Changing a minibinder against an Alphaproteobacteria alpha/beta hydrolase

The surface covered on this alpha/beta hydrolase from Alphaproteobacteria was broad and largely hydrophobic, taking in a beta strand, several helices and the loops between them. The 74-residue minibinder met it with strands, loops and a helix of its own.

Target: MSEASLEERETFRVSRKVPLDAGQTPADFAPAVVEVLAGPNASDAVKEQLFRSMAAIPSATYRDALVCFTNPSERFDFSRLTMPVLMMTGEHDRLASPSEIRGVAGRILDQAFRPDIRYETIADAGHVCNVEQPAAYSRILLDFLRKLPR

Starting binder: MKLRLAKPPNGYIKLPYTSIKEGIETSLYGFLIESDDGKPALVIQAVSDPPIAKKQIKQIKKSIKKAIKEYNNE

A model of the two together, with the target as the first chain:
């Protein structure tokens, strides 16, 4: 499990800003991003949906998002996660793999007072697992809701 | 017991996990669900890259709201 440093976050921000300053648009780099996001069995329709949603973003909107998204945020204290928690990731997620997210669940178990954590892998899904496997996502989520304490 | 997705400012939180892999920045977000008697629950999912982050969050909220609606109608 790895967590990006402030320096790594700044390097990422610059790496996206330079092409935008040179006149590239989100449409120009969307295919490479979609290749990483989509699971190996994602339909052409899902891939097209991901591409179109990224490509439709104006460059100015993307620049604003880079500043907001990549800036440091307050560190949330994992010890405060004492409510029921469901963590989900796709089986083939290349960005937040099952092993990495199980590792985060372990950090919460280690730090929280009386943690209540359920972890689920969504079979045959990539990074956007609620879009790629909506039925499995809904089933797991509904099961979690039904088991919440009264 | 009826459930709802919490409204802003308490709708979701960014958790202290951010990674950069494949040239894409990814963070964990927690989406807060509340019961009508105030009991919380949290759904955590990874959200990536500013171009799709807003769209991805909207889609996750929609998926959670769908499951909540089904739960409430049981």
């Amino acid at each position: 499990m790895s967590e990006a440093s402030l320096e790594e976050r700044e390097t990422f921000r610059v790496s996206r800003k330079v092409p935008l300053d040179a006149g590239q648009t989100p449409a120009d780099f969307a295919p490479a991003v979609v290749e990483v996001l989509a699971g190996p069995n994602a339909s052409d329709a899902v891939k097209e949906q991901l591409f179109r949603s990224m490509a439709a973003i104006p460059s100015a909107t993307y620049r604003d998002a880079l500043v907001c998204f990549t800036n440091p945020s307050e560190r949330f204290d994992f010890s405060r996660l004492t409510m029921p928690v469901l963590m989900m990731t796709g089986e083939h997620d290349r960005l937040a793999s099952p092993s990495e997210i199980r590792g985060v669940a372990g950090r919460i178990l280690d730090q929280a007072f009386r943690p209540d954590i359920r972890y689920e892998t969504i079979a045959d899904a990539g990074h956007v697992c609620n879009v790629e496997q909506p039925a499995a996502y809904s089933r797991i989520l509904l099961d979690f809701l039904r088991k919440l304490p009264r | 017991m009826k459930l709802r997705l919490a409204k802003p400012p308490n709708g979701y939180i960014k958790l202290p996990y951010t990674s950069i892999k494949e040239g894409i920045e990814t963070s964990l977000y927690g989406f807060l669900i509340e019961s009508d008697d105030g009991k919380p629950a949290l759904v955590i999912q990874a959200v990536s890259d500013p171009p799709i982050a807003k769209k991805q969050i909207k889609q996750i909220k929609k998926s959670i709201k769908k499951a909540i609606k089904e739960y409430n109608n049981e």

All structures and binding changes here came from a computer model's assessment of predicted interfaces, and none was measured. Each design made one change to the binder of the best design so far and was compared with it.

A67Q, in the binder's helix, was predicted to be harmless, leaving things about level. Alanine had rested against target L141, and glutamine kept that contact while reaching target S138 with a hydrogen bond. The loss of a bond from binder Q45 to target N130 may have offset this. Alanine stayed.

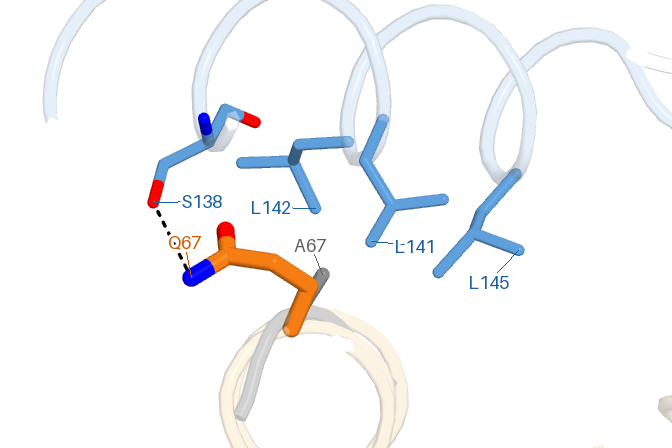
A67Q near target S138 and L141, with the old side chain gray, the new one orange and target residues blue. Throughout, dashed lines are the polar contacts of just the one model drawn; the text follows the consensus of the predictions, so the two can differ.

P51G, in the loop before the helix, was predicted to be helpful and became the best design so far. Proline had pressed against target M54, I57 and Y62, whereas glycine only grazed the latter two. Binder K55 gained a hydrogen bond to the backbone of target S53. Since position 51 itself lost contact, a plausible inference is that a smaller, more flexible residue let the loop settle more comfortably.

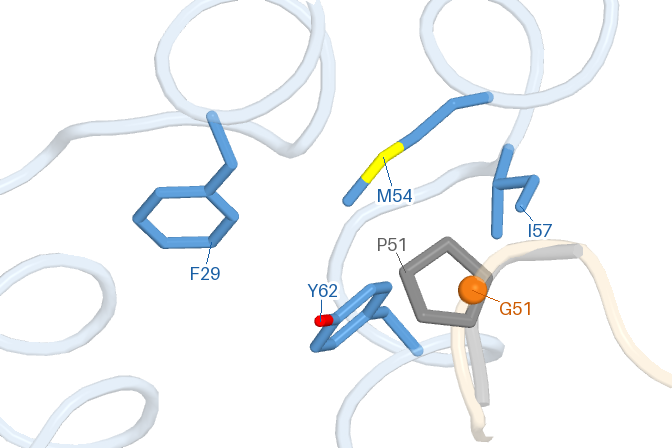
P51G with target M54, I57 and Y62.

For V43I, in the binder's fourth strand, the prediction was neutral, and valine remained. Isoleucine's extra carbon turned glancing contacts with target L86, L141 and F144 into closer packing. This hydrophobic patch apparently had room for either side chain without rewarding the larger one.

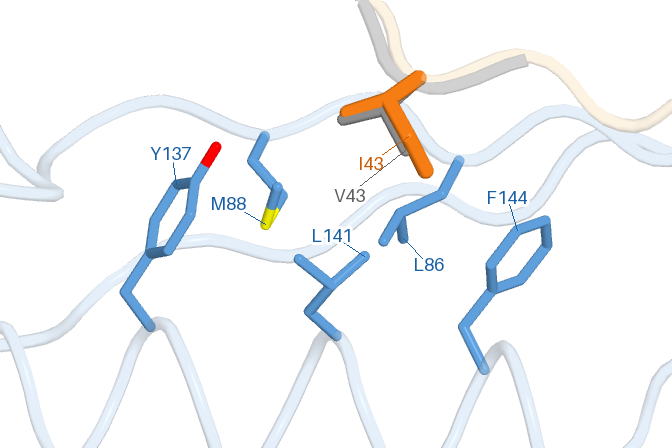
V43I among target L86, L141 and F144.

I60L was predicted to be harmless but was not kept. From the helix, isoleucine had skimmed target N130 and Y137, and leucine lay more firmly against N130. Binder Q45 lost its hydrogen bond to that asparagine, and binder I44 its backbone bond to target M88, so the closer fit may have come at a polar cost.

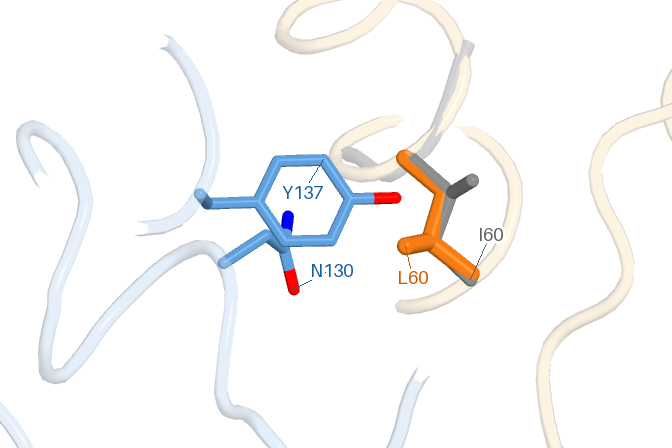
I60L beside target N130 and Y137.

Y17F, in the second strand, made no appreciable predicted difference, so tyrosine stayed. Both rings touched target M1 and V104, while phenylalanine traded target S2 for F78 and R107. The hydroxyl seemed dispensable in this partly nonpolar setting.

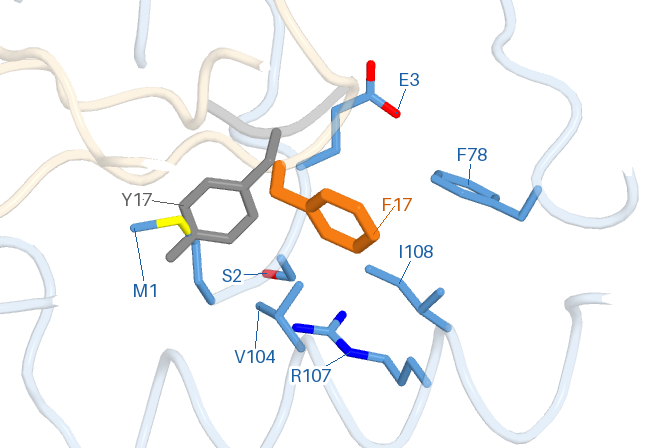
Y17F with target M1, S2, F78, V104 and R107.

The model rated K39N, in the fourth strand, harmless. Lysine had lain along target R150, at the end of the chain, and hydrogen-bonded to its backbone. The shorter asparagine held no lasting contact, which suggests this peripheral link mattered little. Lysine was retained.

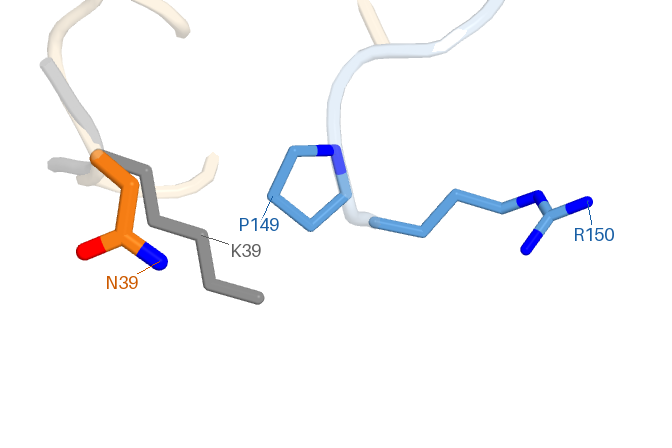
K39N near target P149 and R150.

K21Q, in the second strand, was also predicted to be harmless and was set aside. Lysine had formed a salt bridge with target E100, bonded to the backbone of R94 and leaned on L95. Glutamine managed only a hydrogen bond to E100, so a neutral donor appeared sufficient beside this acid.

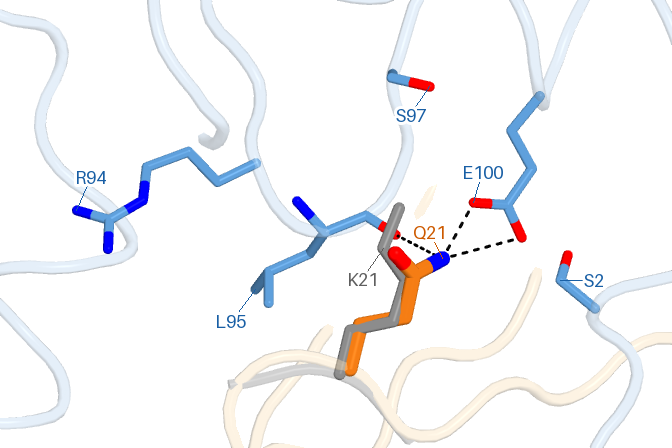
K21Q with target R94, L95 and E100.

With A41G, predicted binding hardly moved, and alanine stayed. Removing this fourth-strand methyl group loosened the contact with target F144 and L148. Other contacts shifted too, and gains such as binder I33 against target L145 and a salt bridge from binder D37 to target R150 may have compensated.

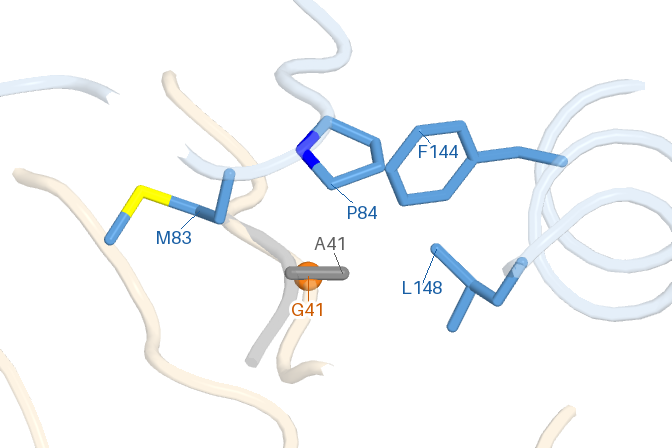
A41G facing target M83, P84, F144 and L148.

S63H, in the helix, came out harmless in the prediction and was not adopted. Serine had hydrogen-bonded to target N130 and touched Y137. Histidine also touched Y137 and bonded to the backbone of N130, although binder Q59 lost its contacts with target N130 and V131. The larger residue seemed to rearrange this polar network without improving it.

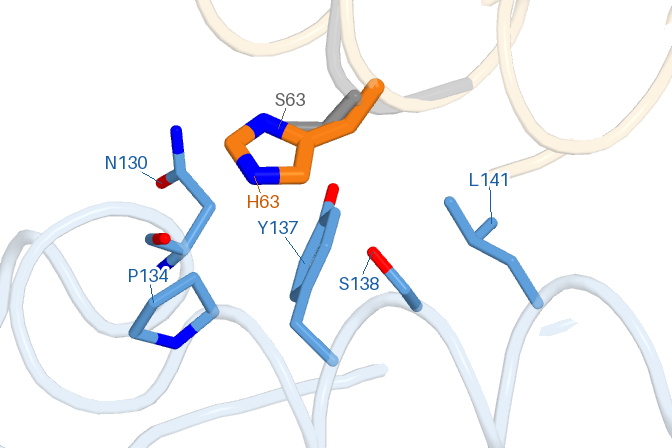
S63H beside target N130 and Y137.

The loop change L15F was predicted to be neutral, leaving leucine in place. Leucine had sat against target F76, and phenylalanine reached F78 as well. Binder P16 lost its own contact with F78, so one residue probably just took over its neighbour's job.

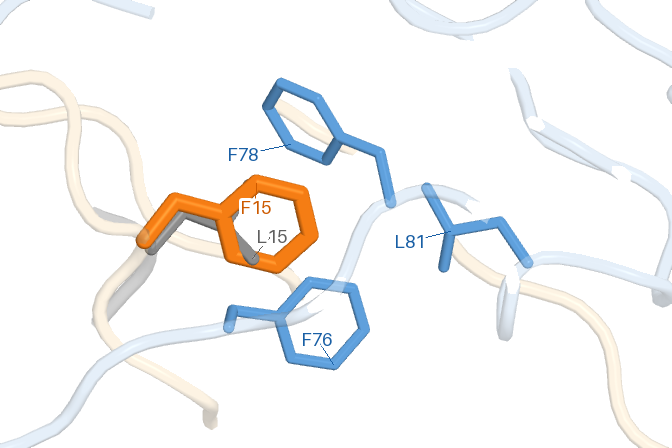
L15F with target F76 and F78.

Y71N, near the helix's end, was predicted to be harmless. Tyrosine had covered target L145 and R146, while asparagine reached only L145, implying that a large ring was optional at this edge. The best design so far kept its tyrosine.

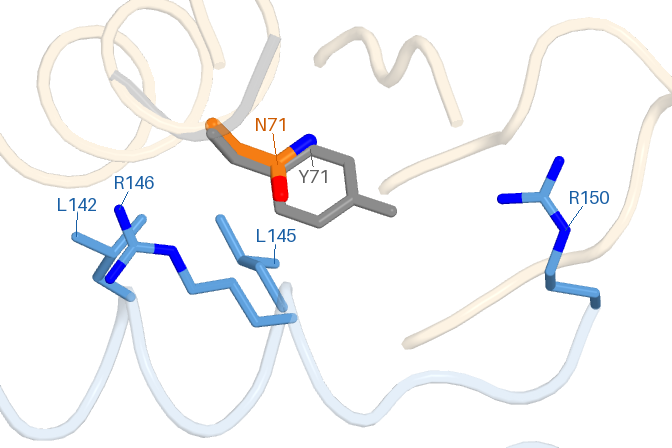
Y71N near target L145 and R146.

E25P, in the third strand, was predicted to be helpful, and it joined G51 in the best design so far. Glutamate had lain against target F12 and F69. Proline touched both plus T70, and binder D49 picked up target V33, although binder contacts with target L95 thinned and binder I20 left target F12. The likely benefit was replacing a charged group, which is costly to shield from water, with hydrocarbon beside two aromatic rings.

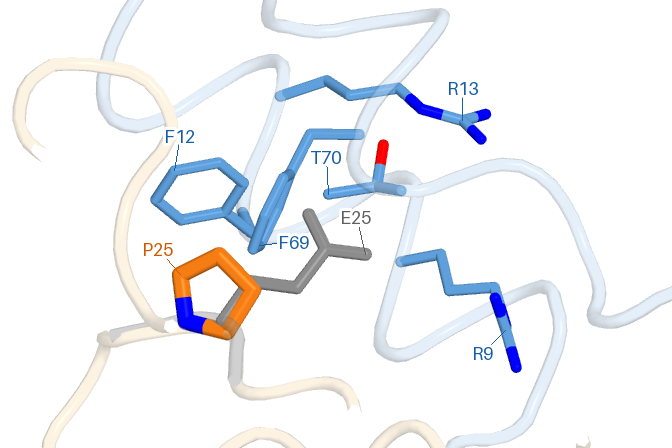
E25P with target F12, F69 and T70.

Next door, I24V left the prediction essentially unchanged and was not carried forward. Isoleucine had contacted target V33, V36 and L95, and the shorter valine gave up V33. The two remaining hydrophobic contacts were apparently enough.

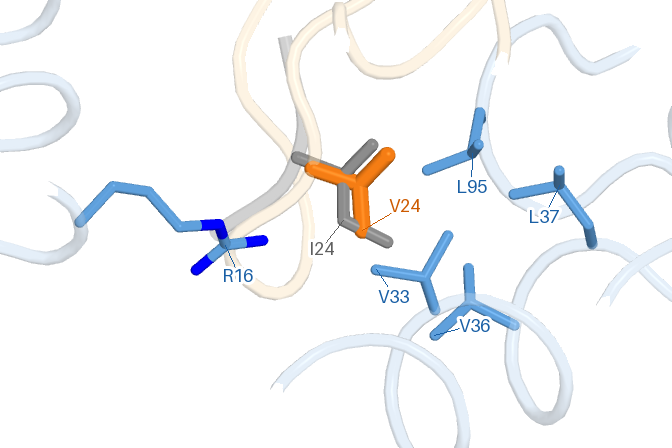
I24V among target V33, V36 and L95.

P25V was predicted to be harmless, with no gain to displace proline. Valine met the same target residues, F12, F69 and T70. This suggests that the advantage over glutamate came from a compact nonpolar side chain rather than proline's particular backbone constraint.

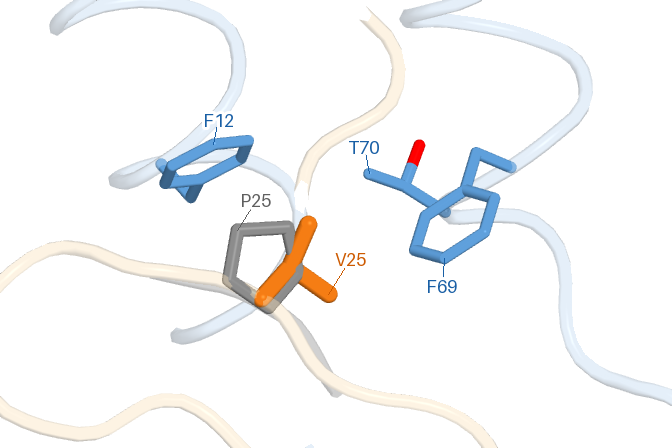
P25V with target F12, F69 and T70.

The computed effect of K14H, in a binder loop, was negligible, and lysine stayed. Its hydrogen bond to the backbone of target F69 gave way to histidine's ring lying against F69 and P72, seemingly an even exchange of polar contact for packing.

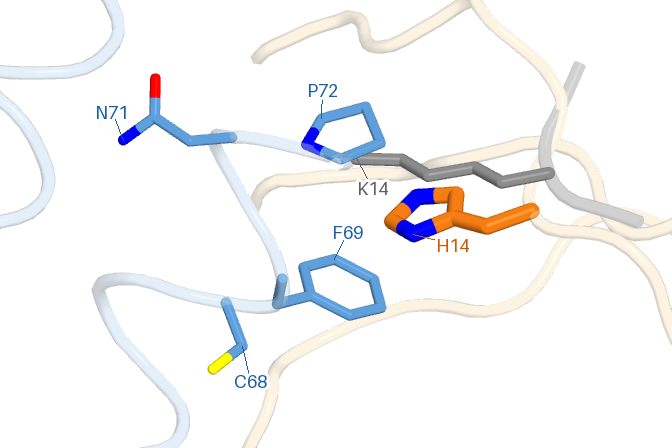
K14H near target F69 and P72.

P40K, in the fourth strand, was predicted to be harmless and was not kept. Proline and lysine both touched target M83, lysine presumably through the hydrocarbon part of its side chain. Binder K39 lost its bond to target R150, again with no evident penalty.

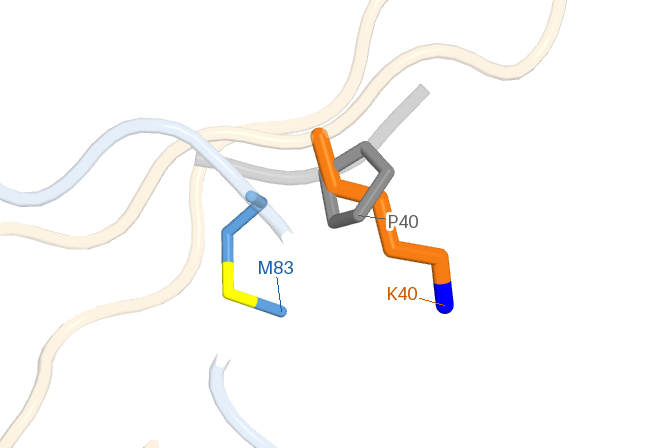
P40K beside target M83.

The best design overall carried P51G and E25P. It was predicted to be far better than the starting binder, and its modelled interface was a confident one.

Final binder: MKLRLAKPPNGYIKLPYTSIKEGIPTSLYGFLIESDDGKPALVIQAVSDPGIAKKQIKQIKKSIKKAIKEYNNE

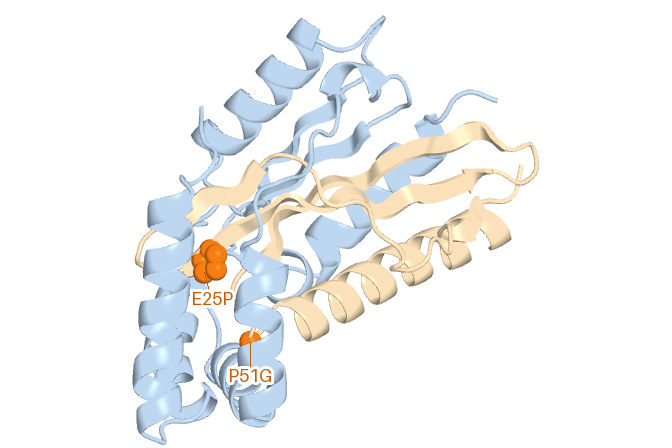
The final complex, with the target pale blue, the binder pale orange and the side chains that differ from the start as orange spheres.

The predictions favored a binder that extended the target's beta sheet and covered the hydrophobic patches around it. Binder L42 and I44 paired through their backbones with target P84, L86 and M88 and laid nonpolar side chains over V85 and M87. Binder P50 sat among target F12, Y62, A65, L66 and F69, binder I52 met target L37 and M54, and binder I64 met target L141. Polar binder residues Q45, S48, Q56 and Q59 supplied hydrogen bonds around target H127, N130 and Y137. None of these positions was changed, so their importance was inferred from contacts alone.

Among the tested binder positions, the clearest predicted preferences were for a compact nonpolar residue at 25, either proline or valine, and for glycine at 51. Hydrophobic side chains of more than one size served at 15, 24 and 43, either aromatic ring at 17, and either hydrogen-bond donor at 21 and 63, while 39, 40 and 71 were forgiving. The choices to avoid, on these predictions, were glutamate against target F12 and F69 and proline at binder position 51. Enlarging a side chain merely to add contacts brought no predicted benefit.